# Reading a nanobody interface, one step at a time

The target, a putative ATP-dependent zinc protease domain-containing protein from the Bacteroidota/Chlorobiota group: MENSVSSPTNPHRQVIGRLVRVSFASFGLTNELAKVDTGAYTSSIHCEQASIVGKEVLVWMTPQAKKDNTPLRFPLFKTKDVKSSNGSVEHRPIIETVVYILGKEYPIQCSLTNRSKMKHRVLIGRRFLKHKFTVDVSLDVTDL

The starting binder, a nanobody: EVQLVESGGGLVQAGGSLRLSCVASGIDLSKYTTAWYRQPPGNERDWVATISGSTTLYADSVKGRFTVSRDNAKNTLYLQMNSLEPEDTATYYCWDRYHKIWGQGTLVTVSS

Folding the sequences together gives this model.
């Protein structure tokens, strides 16, 4: 029996591991293994390319989507400038969407950037985790 | 102007089946994420199912019993509901995520 003692009205948060299965219907991602990253503030989703056009973000998830010119479309929420170690600046679009975890839907803000060199296509950050989940780093995967 | 119009609700016995329709105008449903929600009497609106392209997702309470689909030629979203239970009694709404537009709703009543 776990003992949660911070306050008399503090309910037990749902636990997820260092990896979690997530789905994003708008991106065609189902049961995607995402990294739970408490060192990152904003969640991110890999795309081949994202372009800001007016008040929208056009997103090509794969090279084939670029070839076919079949982008996904989202309202732009904001941009975030990210400076790499080599001094270059990336203007990452951020969108608002919904992630599906453990049979529930949750609102989420996601930056869109090319993560083709990374192990996981989806990274779940602290902005999303705050007040919703406790992360147990000894637990690997939490199922949908 | 974007409009979503639900139909197909009614009274059905527990264990029965019902198919809801949501006809869209002003948008091409094949290019947007759309969903079914339901509002049981006196309760909040709950997520039921989502479709985007060929991807479908379901709330745990309806998995295996409900199927969401889309007919692109008719620009119509469907919800096939099987093995209905009294707890499925609700007003069912279709929803377009991009435009944040609800339909008017269609009432489903499941009697025991």
């Amino acid at each position: 029996m776990e003992n949660s003692v911070s306050s008399p009205t503090n309910p037990h948060r749902q636990v997820i591991g260092r990896l979690v299965r997530v789905s994003f219907a708008s991106f065609g991602l189902t049961n995607e293994l995402a990294k739970v990253d408490t060192g990152a503030y904003t969640s991110s989703i890999h795309c081949e390319q994202a372009s800001i056009v007016g008040k929208e973000v056009l997103v090509w998830m794969t090279p084939q989507a670029k070839k076919d010119n079949t982008p996904l479309r989202f309202p732009l929420f904001k941009t975030k400038d990210v400076k790499s170690s080599n001094g270059s600046v990336e203007h990452r679009p951020i969108i608002e969407t919904v992630v599906y975890i453990l049979g529930k839907e949750y609102p989420i803000q996601c930056s869109l950037t090319n993560r083709s060199k990374m192990k996981h296509r989806v990274l779940i950050g602290r902005r999303f985790l705050k007040h919703k989940f406790t992360v147990d780093v000894s637990l690997d995967v939490t199922d949908l | 102007e974007v409009q979503l119009v639900e139909s197909g609700g009614g009274l059905v016995q527990a264990g029965g089946s019902l198919r809801l329709s949501c006809v869209a105008s002003g948008i091409d449903l094949s290019k947007y994420t759309t969903a079914w929600y339901r509002q049981p009497p006196g309760n909040e609106r709950d997520w039921v199912a989502t479709i985007s392209g060929s991807t479908t997702l379901y709330a745990d309470s309806v998995k295996g019993r409900f199927t969401v689909s889309r007919d692109n030629a008719k620009n119509t979203l469907y919800l096939q509901m099987n093995s209905l239970e009294p707890e499925d009694t609700a007003t069912y709404y279709c929803w377009d995520r991009y435009h944040k537009i609800w339909g008017q709703g269609t009432l489903v009543t499941v009697s025991s």

The target site combines a helical patch at Ala25 and Ser26 with strands carrying Glu56, Arg73 to Pro75, Val98, Tyr100 and Glu105. The binder meets it with all three CDR loops and framework residues Tyr37 and Trp47.

Every structure and binding effect here is computed, not measured. Nanobody numbering is sequential along the chain. Each step starts from the best design so far and is compared with it. Replaced residues are always the binder's, and the residues they touch are the target's.

## Thr55 to Tyr, Tyr98 to Lys

Q: Thr55 in CDR2 rests on Ala25. Tyr98 in CDR3 hydrogen-bonds to Glu56 and lies against Arg73, Phe74 and Pro75. What happens to binding if both replacements go in?

A: Predicted binding decreases sharply. The binder docks differently, with Tyr55 against Pro75, Phe77 and Glu96, and Lys98 finding no lasting partner. Either replacement could be responsible.

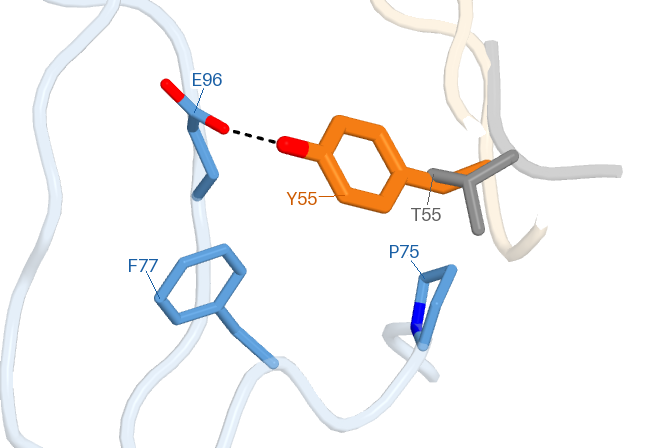
Thr55 to Tyr near target Pro75, Phe77 and Glu96, with the old binder overlaid on the new pose (old side chain gray, new orange, target blue). Each close-up shows one of several predicted models, with close polar atoms joined by dashes; some don't hold up in repeat predictions, and the text doesn't count them.

## Thr55 to Val

Q: Thr55 touches Ala25. Does valine make the binder stickier?

A: Yes, it is predicted to be stickier, and this becomes the best design so far. Val55 keeps Ala25 and adds Gly28 and Thr30. Trading a hydroxyl for a methyl of similar size probably suits this snug contact.

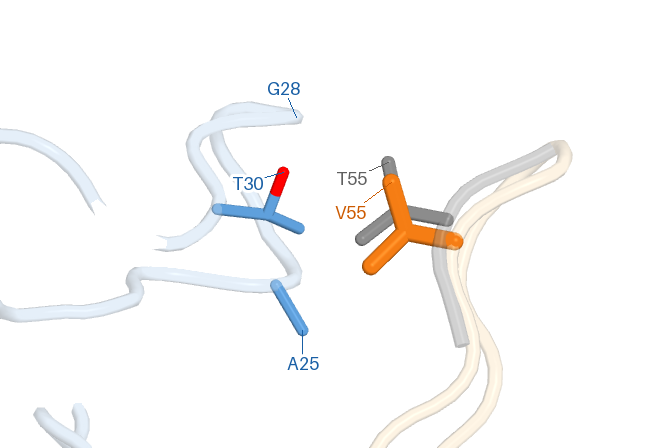
Thr55 to Val beside target Ala25, Gly28 and Thr30.

## Leu57 to Met, Tyr98 to His

Q: Leu57 in CDR2 sits against Ser23, Ala25 and Tyr100, while Tyr98 spans Glu56 and Arg73 to Pro75. Do these replacements leave binding unchanged?

A: No, predicted binding falls a long way. Met57 trades Ala25 for Thr30. His98 keeps tyrosine's partners and adds a hydrogen bond to Arg73's backbone. The contacts do not explain so large a loss.

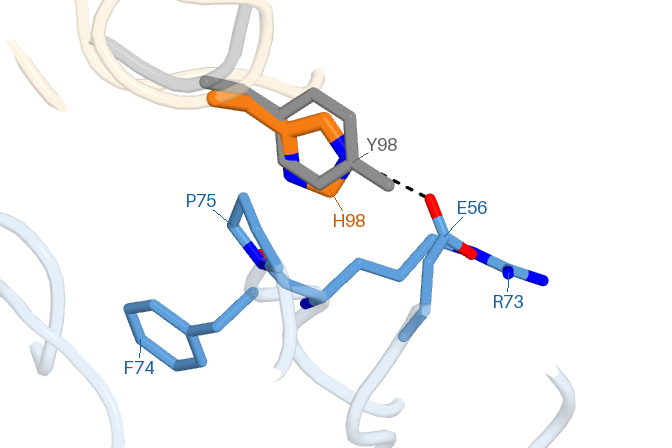
Tyr98 to His beside target Glu56, Arg73, Phe74 and Pro75.

## Leu57 to Phe, Tyr98 to Asp

Q: Leu57 nestles by Ala25 and Tyr100, and Tyr98 bonds to Glu56. What do phenylalanine and aspartate do to binding?

A: Modelled binding decreases greatly. In a different pose, Phe57 meets Trp60, Asn69 and Pro71, while Asp98 only grazes Leu72. Added bulk at 57 or a negative charge near Glu56 may disfavor the original fit.

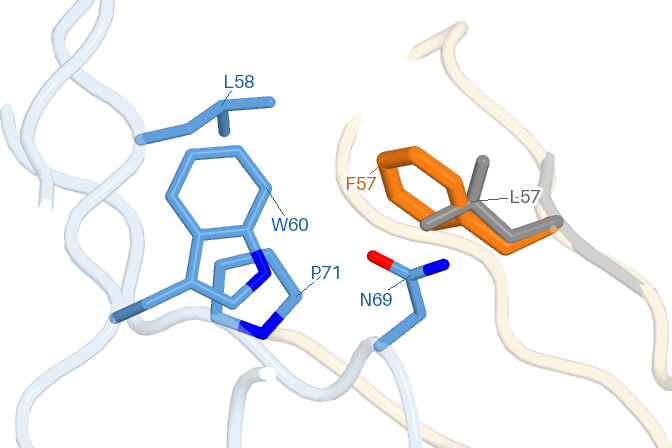
Leu57 to Phe near target Trp60, Asn69 and Pro71, with the old binder overlaid on the new pose.

## Val55 to Ile, Leu57 to Asn

Q: Val55 touches Ala25, Gly28 and Thr30, and Leu57 touches Ser23, Ala25 and Tyr100. Does this pair make the binder stickier?

A: No, it is predicted to be far less sticky, with no reliable placement on the target. Isoleucine may crowd the loop, or polar asparagine may poorly replace leucine's packing.

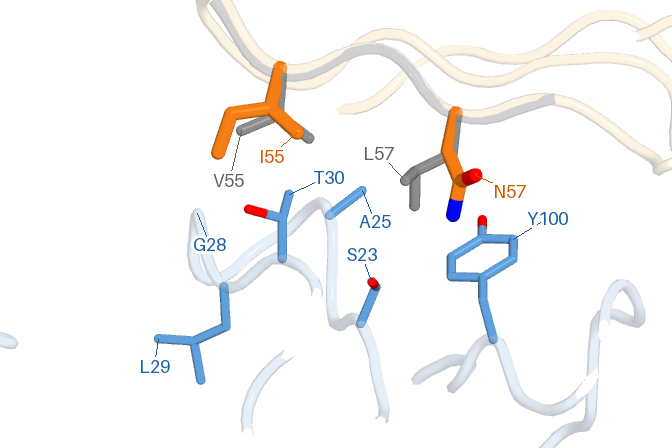
Val55 to Ile and Leu57 to Asn, overlaid on the earlier pose near target Ala25, Thr30 and Tyr100.

## Thr50 to Tyr, Tyr98 to Trp

Q: Thr50 in CDR2 presses on and hydrogen-bonds to target Tyr100, and Tyr98 covers Arg73 to Pro75. Do larger side chains leave binding unchanged?

A: No, computed binding goes down steeply, and the docking becomes uncertain. Either new side chain might be too big.

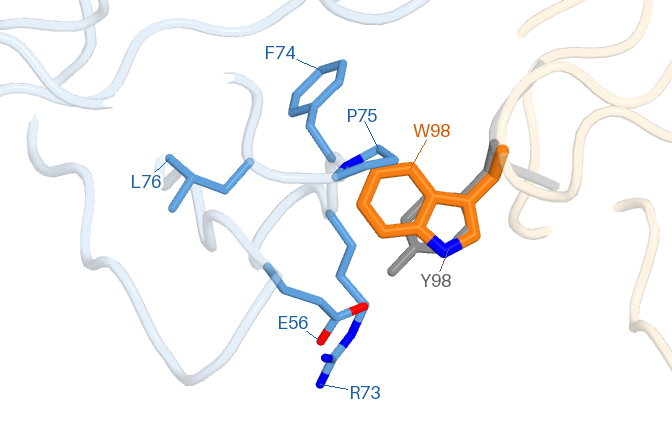
Tyr98 to Trp, overlaid on the earlier pose near target Glu56 and Arg73 to Leu76.

## Lys100 to Thr

Q: The binder's Lys100, in CDR3, forms a salt bridge with Glu96. What happens to binding with threonine there?

A: Predicted binding decreases sharply, and no convincing complex emerges. Short, neutral threonine cannot make that salt bridge, which suggests the charge pair helps anchor the loop.

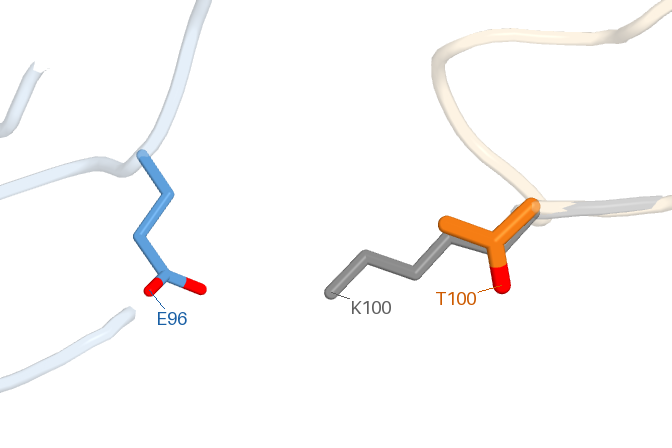
Lys100 to Thr, overlaid on the earlier pose near target Glu96.

## Thr33 to Tyr, Tyr98 to Asp

Q: Thr33 in CDR1 hydrogen-bonds to Ser26, and Tyr98 to Glu56. Do these replacements make the binder stickier?

A: No, it is modelled as much less sticky. The binder shifts, leaving Tyr33 against Ser26 and Asp98 brushing Ala25. A ring gained at 33 or lost at 98 could each upset the fit.

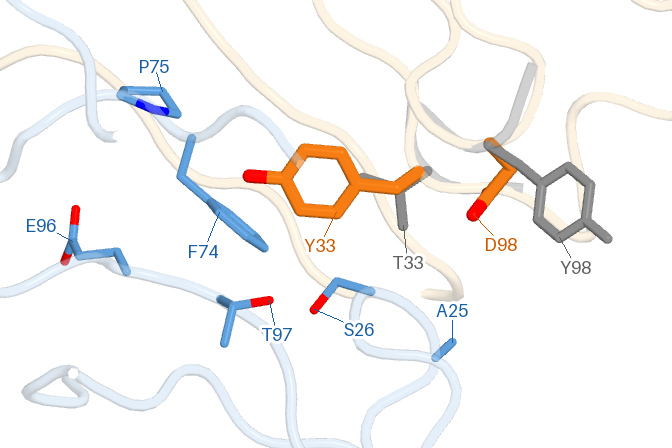
Thr33 to Tyr and Tyr98 to Asp near target Ala25, Ser26 and Pro75, with the old binder overlaid on the new pose.

## Arg97 to Leu, Tyr98 to Arg

Q: Arg97 in CDR3 leans on target Val98 and forms a salt bridge with Glu105. Its neighbor Tyr98 lies along Arg73 to Pro75. Does replacing both leave binding unchanged?

A: No, predicted binding drops heavily, with no trustworthy pose. Arginine at 98 might repel target Arg73, though leucine's share is unknown.

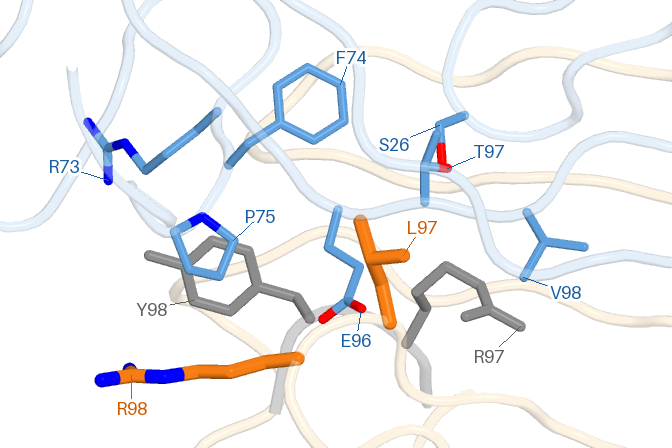
Arg97 to Leu and Tyr98 to Arg near target Arg73 to Pro75 and Val98.

## Ser52 to Glu, Val55 to Ala

Q: Ser52 in CDR2 touches Ala25 and hydrogen-bonds to its backbone. Val55 touches Ala25, Gly28 and Thr30. What do these replacements do to binding?

A: Computed binding decreases greatly, and the binder's position is unresolved. Glutamate may be too long for serine's place, and alanine offers less packing surface.

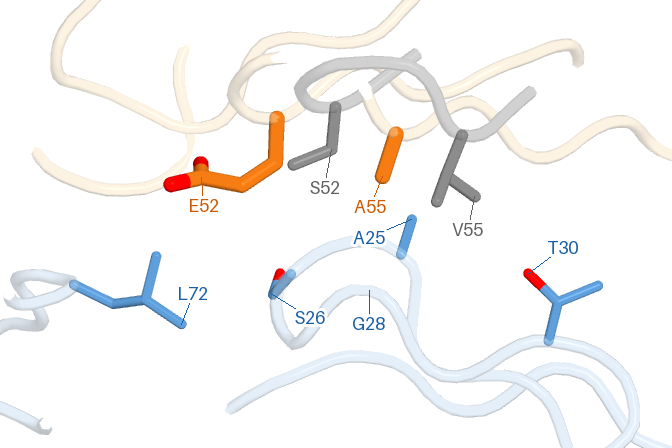
Ser52 to Glu and Val55 to Ala near target Ala25, Gly28 and Thr30.

## Ser52 to Lys

Q: Ser52 bonds to Ala25's backbone. Does lysine make the binder stickier?

A: No, it is predicted to be far less sticky. Lys52 touches Ala25 without that bond. Binder Thr50 loses target Tyr100, which now bonds to binder Lys63 and the Tyr58 backbone, and Tyr37 stops packing against Glu105. The long side chain probably nudges the interface out of register.

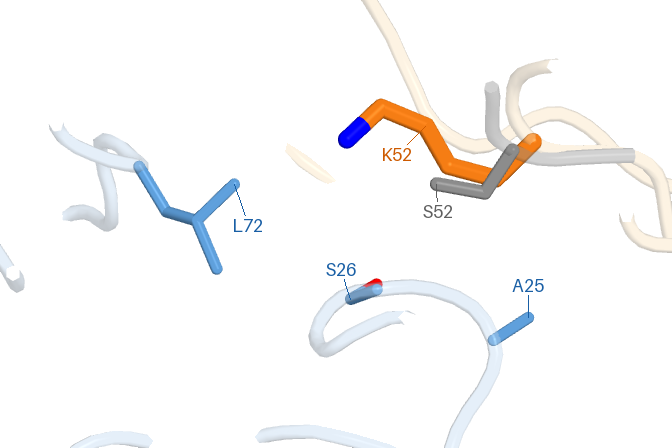
Ser52 to Lys near target Ala25, Ser26 and Leu72.

## Ala59 to Val, Arg97 to Asn

Q: Ala59 in CDR2 just grazes Gly103, while Arg97 contacts Val98 and Glu105. Does this pair leave binding unchanged?

A: No, modelled binding goes far down. Val59 still grazes Gly103, and Asn97 only brushes Ser26, Thr97 and Val98. Binder Tyr37 loses its bond to Glu105, and Thr50 loses Tyr100. Asparagine may be too short, though valine could contribute.

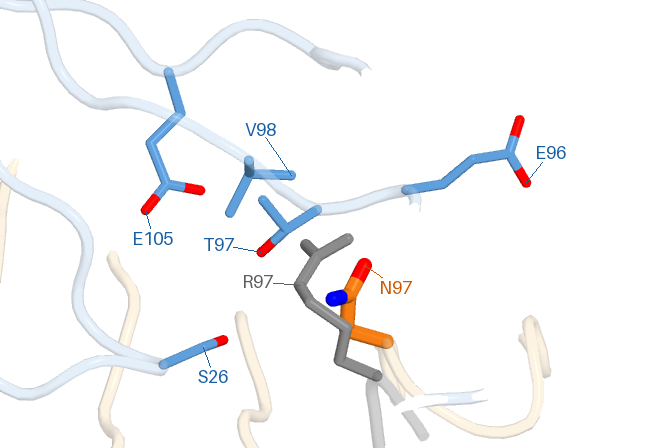
Arg97 to Asn near target Ser26, Thr97, Val98 and Glu105.

## Thr33 to Ala

Q: Thr33 hydrogen-bonds to Ser26. What happens to binding with alanine?

A: Predicted binding decreases sharply. Ala33 still touches Ser26, without a hydrogen bond. That bond may not be the whole story, since threonine's branched shape could also support the fit.

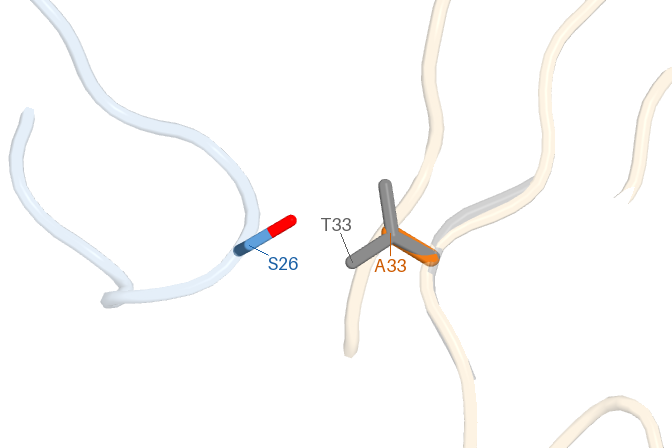
Thr33 to Ala beside target Ser26.

## Ser52 to Arg, Arg97 to Trp

Q: Ser52 bonds to Ala25's backbone, and Arg97 pairs with Glu105 while touching Val98. Do these replacements make the binder stickier?

A: No, it is predicted to be less sticky, though the drop is milder than the earlier ones. Arg52 stays on Ala25 and Trp97 on Val98, but both polar links disappear. Packing alone seemingly does not make up for them.

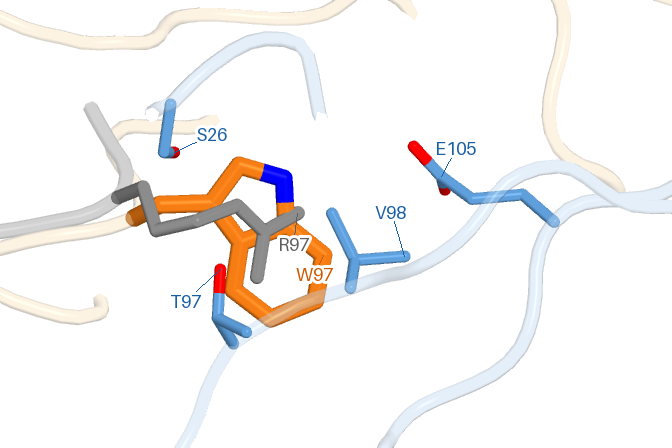
Arg97 to Trp near target Ser26, Thr97, Val98 and Glu105.

## Thr50 to Tyr

Q: Thr50 packs against and bonds to target Tyr100. Does tyrosine alone leave binding unchanged?

A: No, computed binding plunges, and no dependable pose remains. This replacement is thus damaging even without Trp98, probably because the ring lacks room.

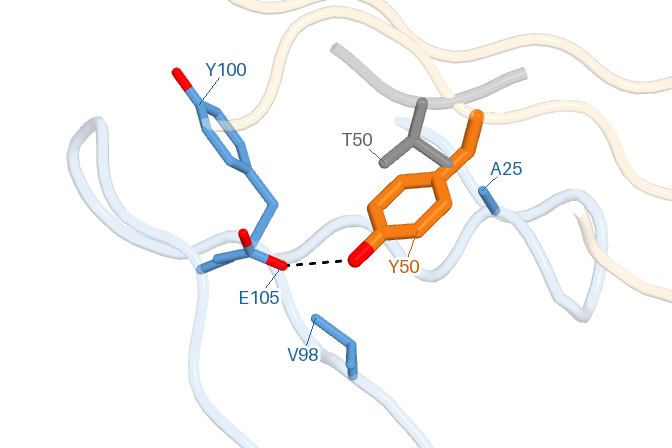
Thr50 to Tyr near target Ala25, Val98, Tyr100 and Glu105.

## Thr33 to Leu

Q: Thr33's partner is Ser26. What does leucine do to binding?

A: Predicted binding decreases greatly, leaving the docking uncertain. With alanine also faring poorly, this position seems to need something close to threonine's size and shape.

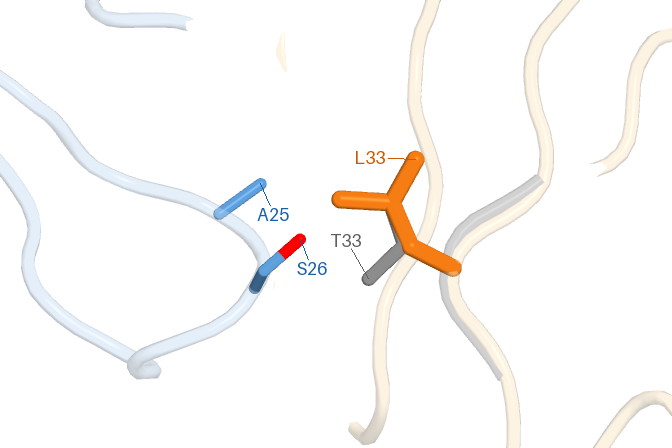
Thr33 to Leu, overlaid on the earlier pose near target Ala25 and Ser26.

## Thr34 to Ile, Arg97 to Gln

Q: Thr34 in CDR1 has no lasting target contact, while Arg97 touches Val98 and pairs with Glu105. Do these replacements make the binder stickier?

A: Yes, it is predicted to be stickier, and both are kept. Gln97 gives up the salt bridge, stays on Val98 and hydrogen-bonds to target Thr97. Binder Trp95 now also meets Val98, while Thr33 loses its bond to Ser26, so that bond is not indispensable. Ile34 makes no steady target contact but might reshape the loop from within. Neither replacement can be credited alone.

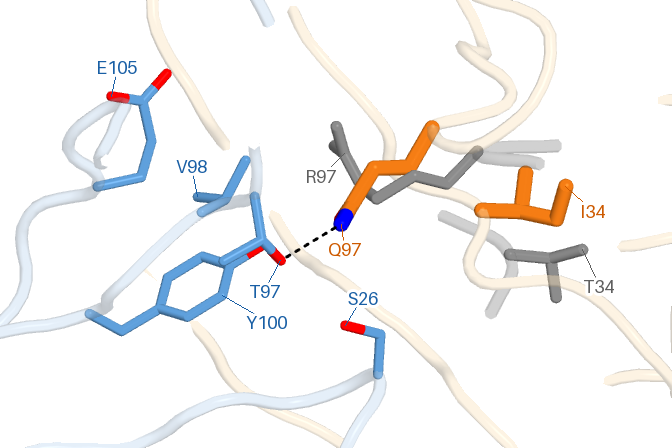
Thr34 to Ile and Arg97 to Gln near target Ser26, Thr97, Val98 and Glu105.

## The resulting design

The overall best carries Thr34 to Ile, Thr55 to Val and Arg97 to Gln. It is predicted to bind far better than the start, with a confidently modelled interface.

Its sequence: EVQLVESGGGLVQAGGSLRLSCVASGIDLSKYTIAWYRQPPGNERDWVATISGSVTLYADSVKGRFTVSRDNAKNTLYLQMNSLEPEDTATYYCWDQYHKIWGQGTLVTVSS

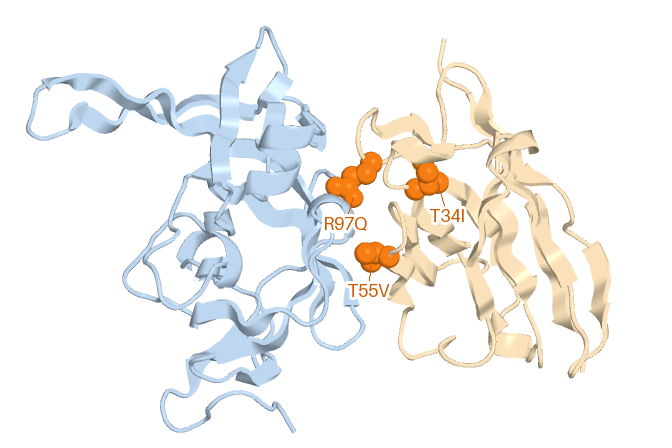
The final complex, with the target pale blue, the binder pale orange and side chains that differ from the start as orange spheres.

## What this target wants

Around the target's Ala25 and Tyr100, the predictions favor compact binder side chains: Thr50 and Ser52 for hydrogen bonds, and Val55 and Leu57 for nonpolar packing. Framework Trp47 covers target Tyr100, Lys104 and Glu105, and Tyr37 bonds to Glu105, though neither binder residue is varied.

In CDR3, they favor positive Lys100 opposite Glu96, and Tyr98 bonding to Glu56 while lying along Arg73 to Pro75. Every design replacing Tyr98 fares much worse, although always with a second replacement. Position 97 need not be charged: glutamine, accompanied by Ile34, joins Trp95 against target Val98.

The predictions argue against a large ring at binder position 50, long charged side chains at 52, losing the lysine at 100, and trading Thr33 for a smaller or bulkier nonpolar residue.